# Design review: a nanobody against a bacterial carrier domain

The site on this target, a carrier domain-containing protein from Alphaproteobacteria, mixes two kinds of chemistry. Nonpolar side chains lie among aspartates and glutamates, spread over helices and loops. A binder has to cover greasy surface without stripping water from carboxylates and leaving them unpaired.

Target sequence: MVGDGIDVETAVRGVLGDVLGLGDARTAALEPGTPLFGAMPELDSMAVAGLLTELEDRLGIIIDDDEVDGELLESFGALVAFAKAKVAKAA

Starting nanobody: QLQLVESGGGLVQAGGSLRLSCTASGSTIAMGWFRQGPGKEREFVAVIWVSSGGTYYVDSVKGRFTISRDNAKNTLYLQMNSLKSEDTAVYYCAALGRRRGRLTDYWGKGTRVTVSS

Modelled complex:
């Protein structure tokens, strides 16, 4: 859901925690520098579809096919920055 | 419906090489390989991102395996060199695509690789 009151970072954190089953402690520990794809065994290339779909649904954004790559999923900060840009454009 | 067909599996001696192929019936966003060894869960091996051409590998295969894709043939390859007994597994081709606008995972039926010592 897209809105002025939504904190994009909080939403992305929640999506990661929920989709990957991280639990509260690991979810809260995510920081901008936390590496994602390749560093988290829970986030393999198969988990990517579920992650991106849930981001689209919760943030009301559309992720283009050519935007999907390893750079988008490199770190928590990279994913949050991408989501913020998409939410701002959709507003 | 996107379909993936693997080939190239077989029996090979340790230290040997093998090349797997996977042909996709339609467009893909990413393609990759997973494997499931005896008594183990399915694990990620390598991925290639179609738009950027970027690749990523699990640490245990880095320097030994090379993922590549022939765009004209819509075919994914995995070149496996310096094979070890722990590489014995059923190897699955996987792809990320869209079905009715939704991101969807697709899987092949797998091809068996056996590395003998």
């Amino acid at each position: 859901m897209v809105g002025d009151g939504i904190d994009v970072e909080t939403a992305v954190r929640g999506v990661l925690g929920d989709v990957l089953g991280l639990g509260d402690a690991r979810t809260a520990a995510l920081e901008p520098g936390t590496p994602l794809f390749g560093a988290m065994p829970e986030l393999d290339s198969m988990a990517v579809a579920g992650l991106l779909t849930e981001l689209e649904d919760r943030l009301g954004i559309i992720i283009d096919d050519d935007e999907v790559d390893g750079e988008l999923l490199e770190s928590f900060g990279a994913l949050v920055a991408f989501a913020k840009a998409k939410v701002a454009k959709a507003a | 419906q996107l379909q993936l067909v693997e080939s190239g599996g077989g029996l090979v001696q340790a230290g040997g090489s093998l090349r797997l192929s996977c042909t996709a019936s339609g467009s893909t966003i990413a393609m990759g390989w997973f494997r499931q060894g005896p008594g183990k869960e399915r694990e990620f091996v390598a991925v290639i991102w179609v738009s950027s051409g970027g690749t990523y590998y699990v640490d245990s295969v880095k320097g030994r395996f090379t993922i590549s894709r022939d765009n004209a043939k819509n075919t994914l390859y995995l070149q496996m060199n310096s094979l070890k007994s722990e590489d014995t597994a059923v190897y699955y081709c996987a792809a990320l695509g869209r079905r009715r606008g939704r991101l969807t995972d697709y899987w092949g039926k797998g091809t068996r690789v056996t590395v003998s010592s």

All structures and effects on binding are computed with a model, not measured. Each trial makes one or more swaps in the working design, the best variant so far, and is judged against it. Numbering runs sequentially along each chain and follows no antibody scheme.

## The acidic flank

Trial 1 makes the swap I29R, which is predicted to diminish binding. The binder's I29 rests against target D65 and V68, whereas the arginine variant cannot be placed reliably. A positive charge might seem suited to this acidic stretch, but the nonpolar contact with V68 probably matters more.

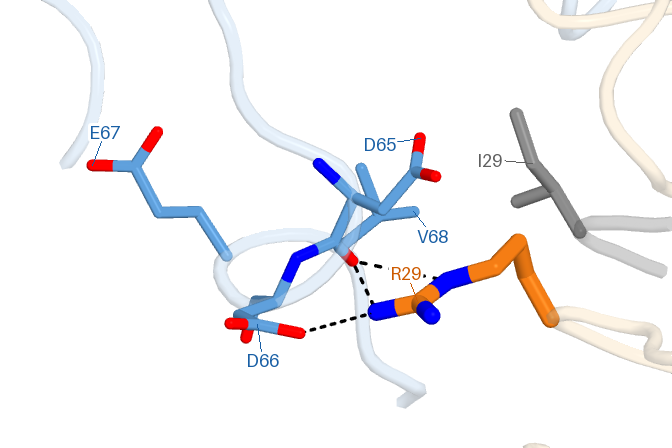
I29R near target D65, D66, E67 and V68, with the old side chain in gray, the new one in orange and target residues in blue. Here and below, any dashes link polar atoms that lie close in one sampled model; a bond that most other predictions lack is treated as absent in the text.

Trial 2 combines I29W, V47L and Y56R, and computed binding goes down. In the working design, I29 meets target D65 and V68, V47 touches target F37, and Y56 lies against F37 and G38 while hydrogen bonding to the G38 backbone. The variant has no dependable pose, so the loss cannot be traced to any one swap.

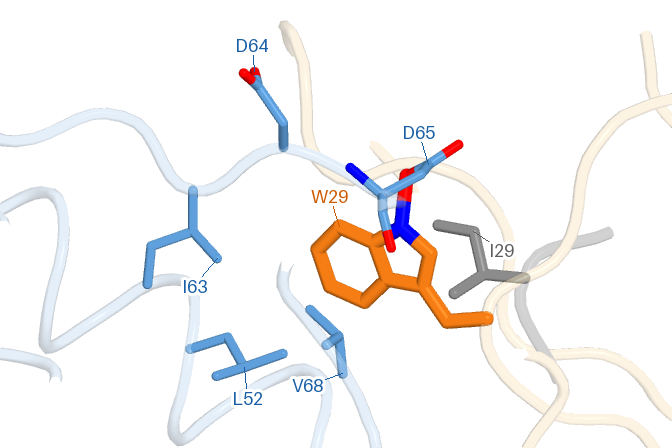
I29W with target L52, I63, D64, D65 and V68.

With R102N in trial 3, predicted binding is reduced. The binder's R102 forms a salt bridge with target D57. Asparagine is shorter and neutral, so it presumably gives up that pairing, although its placement is uncertain. The starting nanobody remains the working design.

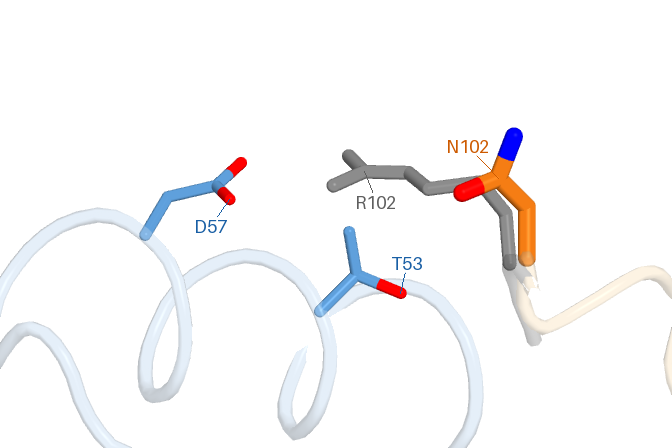
R102N laid onto the earlier design's pose, beside target T53 and D57.

## The nonpolar patch and its edge

Trial 4 brings together V47D, Y56W and L96I, and predicted binding is improved. Binder L96 touches only target A49, while I96 also reaches M46 and V48, suggesting that the branch near its backbone suits this helix. W56 gives up the tyrosine's hydrogen bond but spreads across target F37, G38 and G70. D47 leaves F37 and hydrogen bonds to target S45.

Elsewhere, binder W49 gains contact with S45 and binder A94 with M46, while binder F44 loses F37. No single swap can take the credit, and all three are carried forward.

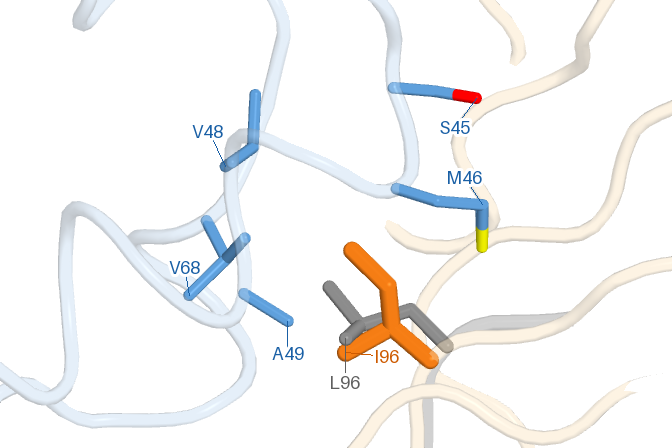
L96I among target S45, M46, V48, A49 and V68.

Trial 5 introduces S51P, and computed binding goes down sharply. Binder S51 sits against target D66 and hydrogen bonds to its backbone. Proline has neither a hydroxyl nor a backbone NH, and it restricts the loop's shape. Either effect could explain why the variant finds no convincing arrangement on the target.

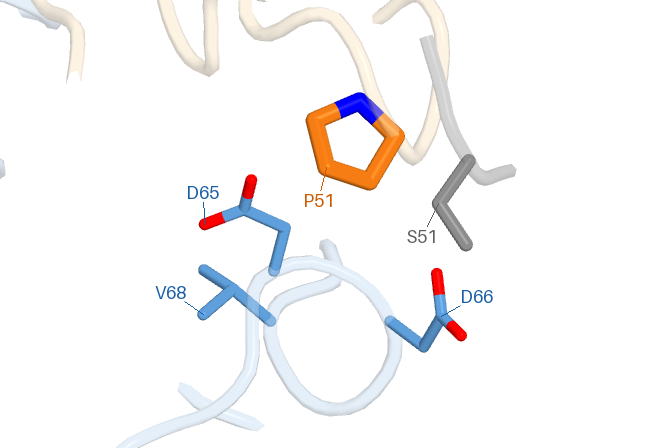
S51P near target D65, D66 and V68.

The swap in trial 6, A94L, is predicted to diminish binding greatly. The methyl group of binder A94 touches target M46, and with leucine there the complex is no longer modelled with confidence. The likely reading is that this spot has little room to spare.

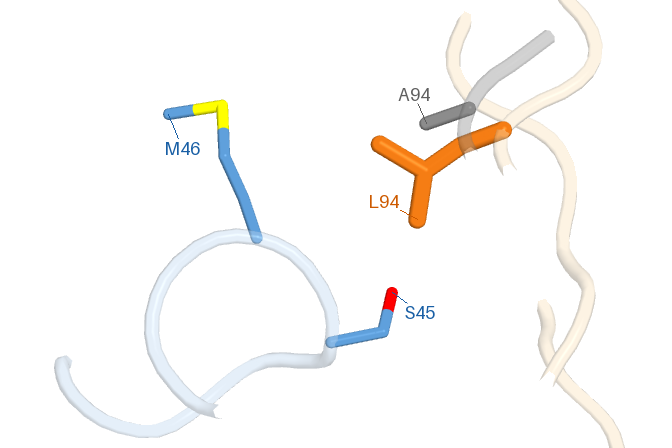
A94L beside target S45 and M46.

Trial 7 applies D47V, restoring the starting residue, and computed binding goes up. Valine loses the hydrogen bond to target S45 but still touches that residue and regains target F37. Binder F44 also picks up F37 and S45, while binder W49 lets go of S45. Nonpolar cover for the phenyl ring appears to be worth more than the aspartate's hydrogen bond.

V47 is kept. The working design now differs from the start only by Y56W and L96I, so that pair is favorable together, though the share of each is unknown.

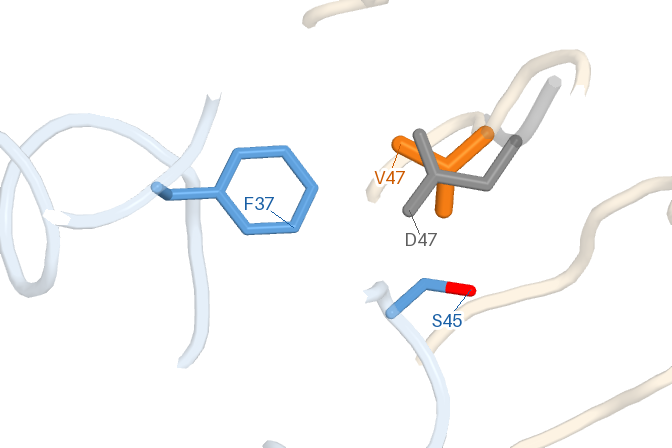
D47V with target F37 and S45.

## Around target V68 and D57

In trial 8, I29R, W49F and W56Y together leave predicted binding much reduced. Binder W49 normally spans target F37, V48, V68, D69 and G70, with I29 against target D65 and V68 and W56 against F37 and G38. The variant shrinks both aromatic side chains and repeats a swap that is unfavorable alone. It yields no trustworthy structure from which to separate these effects.

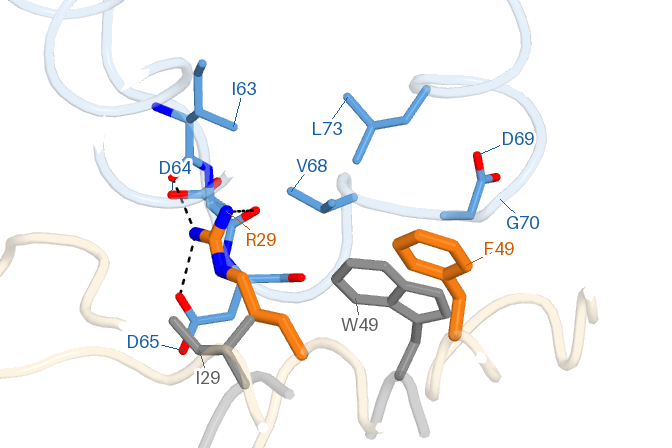
W49F and I29R with target I63, D64, D65, V68, D69, G70 and L73.

For I29Q, in trial 9, computed binding falls steeply. The isoleucine's contacts with target D65 and V68 give way to an uncertain pose. Since neutral glutamine and charged arginine both lose out, the position seems to prefer a compact hydrocarbon to a long, flexible polar chain.

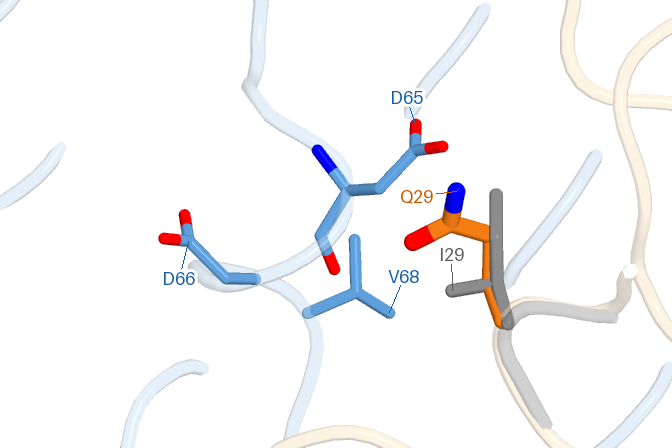
I29Q superimposed on the earlier design's pose, near target D65, D66 and V68.

Trial 10 tests R102E, which is predicted to diminish binding severely. The swap replaces the salt-bridge partner of target D57 with another negative charge, and no reliable pose results. Read alongside R102N, this suggests that losing the attraction is costly and that repulsion may add to the cost, although the two trials start from different designs.

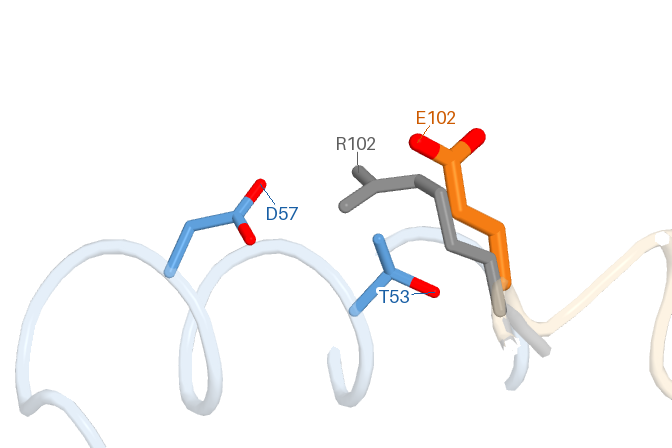
R102E placed on the earlier design's pose, beside target T53 and D57.

## The helix bearing target M46 and A49

Trial 11 groups W49F, I96L and T104E, and predicted binding is reduced. F49 keeps the tryptophan's contacts with target F37, V68, D69 and G70 but misses V48. L96 retains target A49 and loses M46 and V48, while residue 104 only grazes A49 in either form. Binder W56 also trades target G38 for G70, and binder L103 loses A49. Thinner coverage of the nonpolar helix is a plausible cause, but an effect of the added charge cannot be excluded.

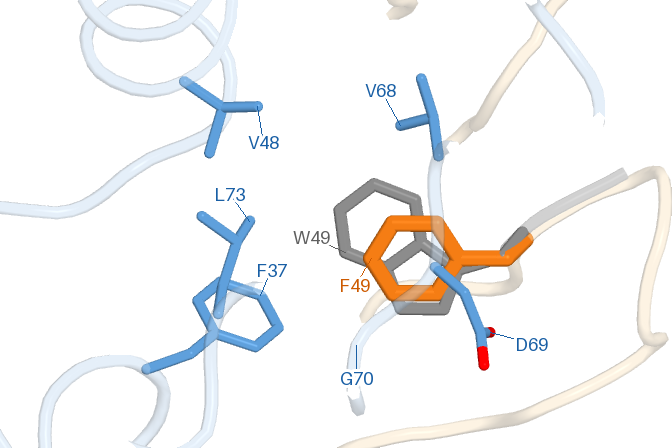
W49F amid target F37, V48, V68, D69, G70 and L73.

Trial 12 makes A94L again, now with valine at binder position 47, and computed binding goes down. This time the leucine can be placed, and it touches target S45 in place of M46. Binder F34 loses target D44, and binder W49 exchanges target V48 for L73. The penalty is milder than in trial 6, but these shifts fit the same inference, that extra bulk here displaces neighboring contacts.

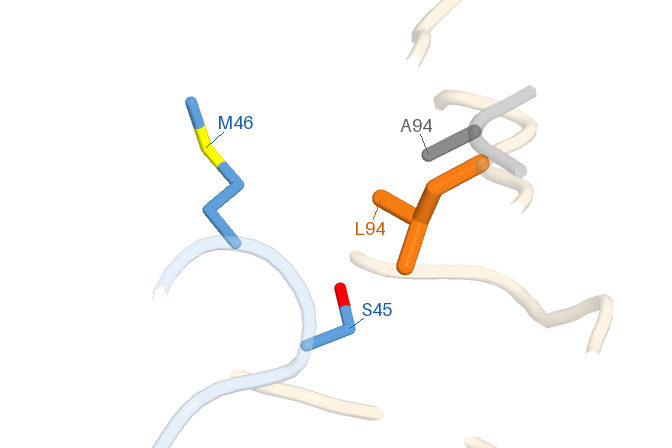
A94L shown with target S45 and M46.

D105A, the swap in trial 13, is predicted to boost binding. Both aspartate and alanine touch target M46, so the contacts alone do not explain the gain. One possibility is that alanine avoids holding a carboxylate against a nonpolar side chain on an already acidic protein. A105 joins the working design.

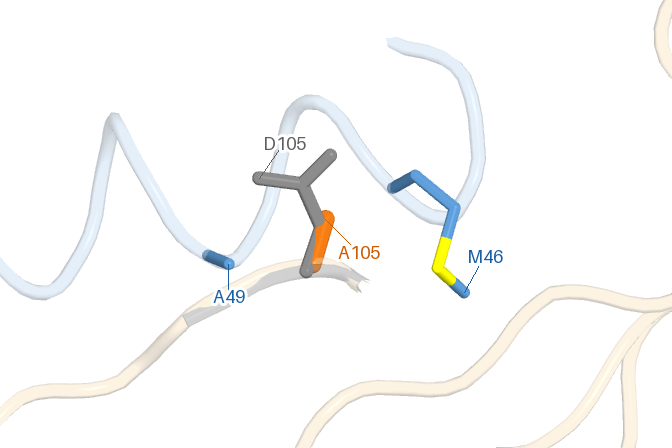
D105A near target M46 and A49.

Trial 14 makes the swap T104S, and predicted binding is essentially unchanged. Either side chain merely brushes target A49, so the threonine's extra methyl group seems to contribute little. The working design keeps T104.

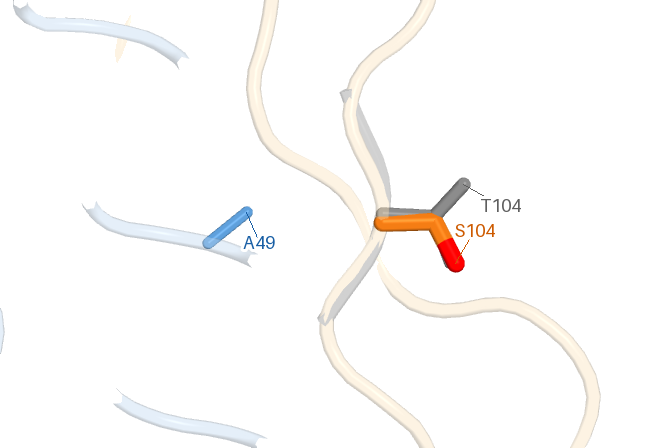
T104S beside target A49.

## Across the patch and the acidic rim

Trial 15 combines W49Y, I96M and R102Q, and computed binding drops a long way. The swaps alter the tryptophan lying across target F37, V48 and V68 through G70, the isoleucine on target M46, V48 and A49, and the arginine paired with target D57. Losing the charge agrees with earlier results at binder position 102, but with three swaps and no dependable pose, neither Y49 nor M96 can be judged alone.

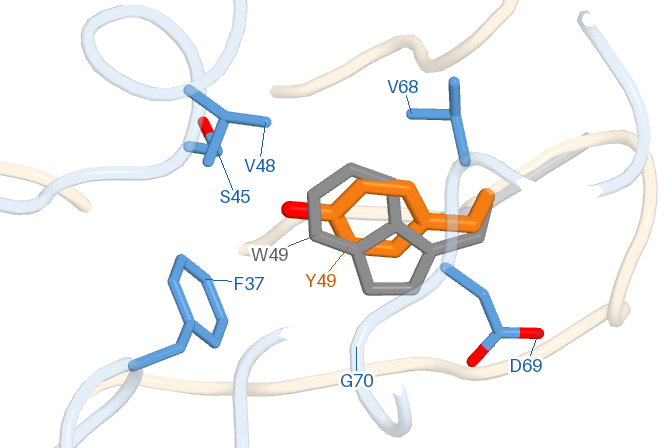
W49Y laid onto the earlier design's pose, with target F37, S45, V48, V68, D69 and G70.

After A95Y in trial 16, predicted binding is greatly reduced. Old and new side chains alike make only marginal contact with target M46. Binder L103 loses its backbone hydrogen bond to target T53, while binder W49 and R98 gain close contact with target L73 and D65, respectively. The direct contacts do not account for so large a loss. The bulky ring may instead disturb the binder loop that follows it.

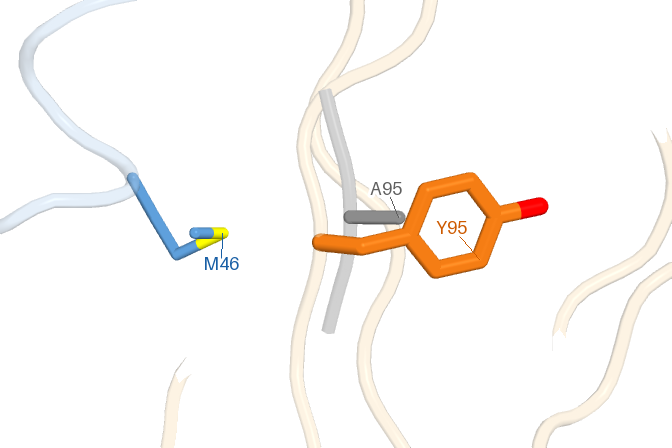
A95Y near target M46.

Trial 17 introduces R98S, which is predicted to diminish binding markedly. Binder R98 forms salt bridges with target E56 and D65 and hydrogen bonds to the backbone of target I63. Serine lacks both the charge and the reach, which probably explains why the variant has no well-defined position on the target.

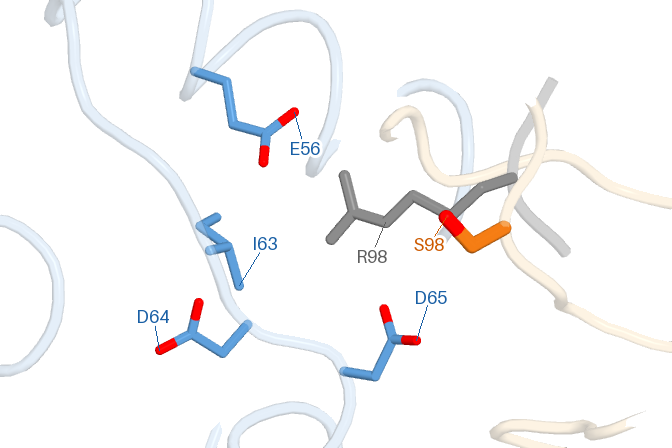
R98S with target E56, I63, D64 and D65.

## The whole interface

The best design overall comes from trial 13 and carries Y56W, L96I and D105A. Its predicted binding is far better than that of the start, and its interface is modelled with moderate confidence.

Final nanobody: QLQLVESGGGLVQAGGSLRLSCTASGSTIAMGWFRQGPGKEREFVAVIWVSSGGTWYVDSVKGRFTISRDNAKNTLYLQMNSLKSEDTAVYYCAAIGRRRGRLTAYWGKGTRVTVSS

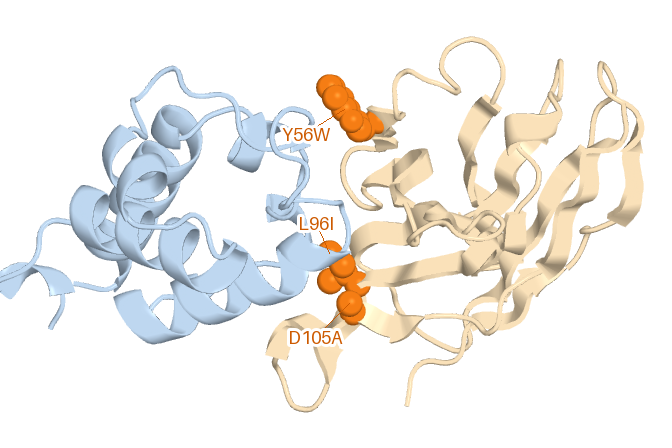
The final complex, with the target in pale blue, the binder in pale orange and the side chains that differ from the start as orange spheres.

The predictions favor a nonpolar center with positive charge along the rim. In the center, binder F44, V47, W49 and W56 gather around target F37, I96 covers target M46, V48 and A49, and I29 meets target V68. The support for W56 and I96 is joint, and W49 is changed only alongside other swaps. At the rim, binder R98 and R102 supply long, positive side chains for target E56, D65 and D57, while binder S51 hydrogen bonds to the backbone of target D66.

Near target M46, the predictions favor alanine at binder positions 94, 95 and 105, while position 104 accepts threonine or serine. They disfavor bulk at 94 or 95, long polar side chains at 29, proline at 51, loss of either rim arginine, and acidic residues at 47, 102 or 105.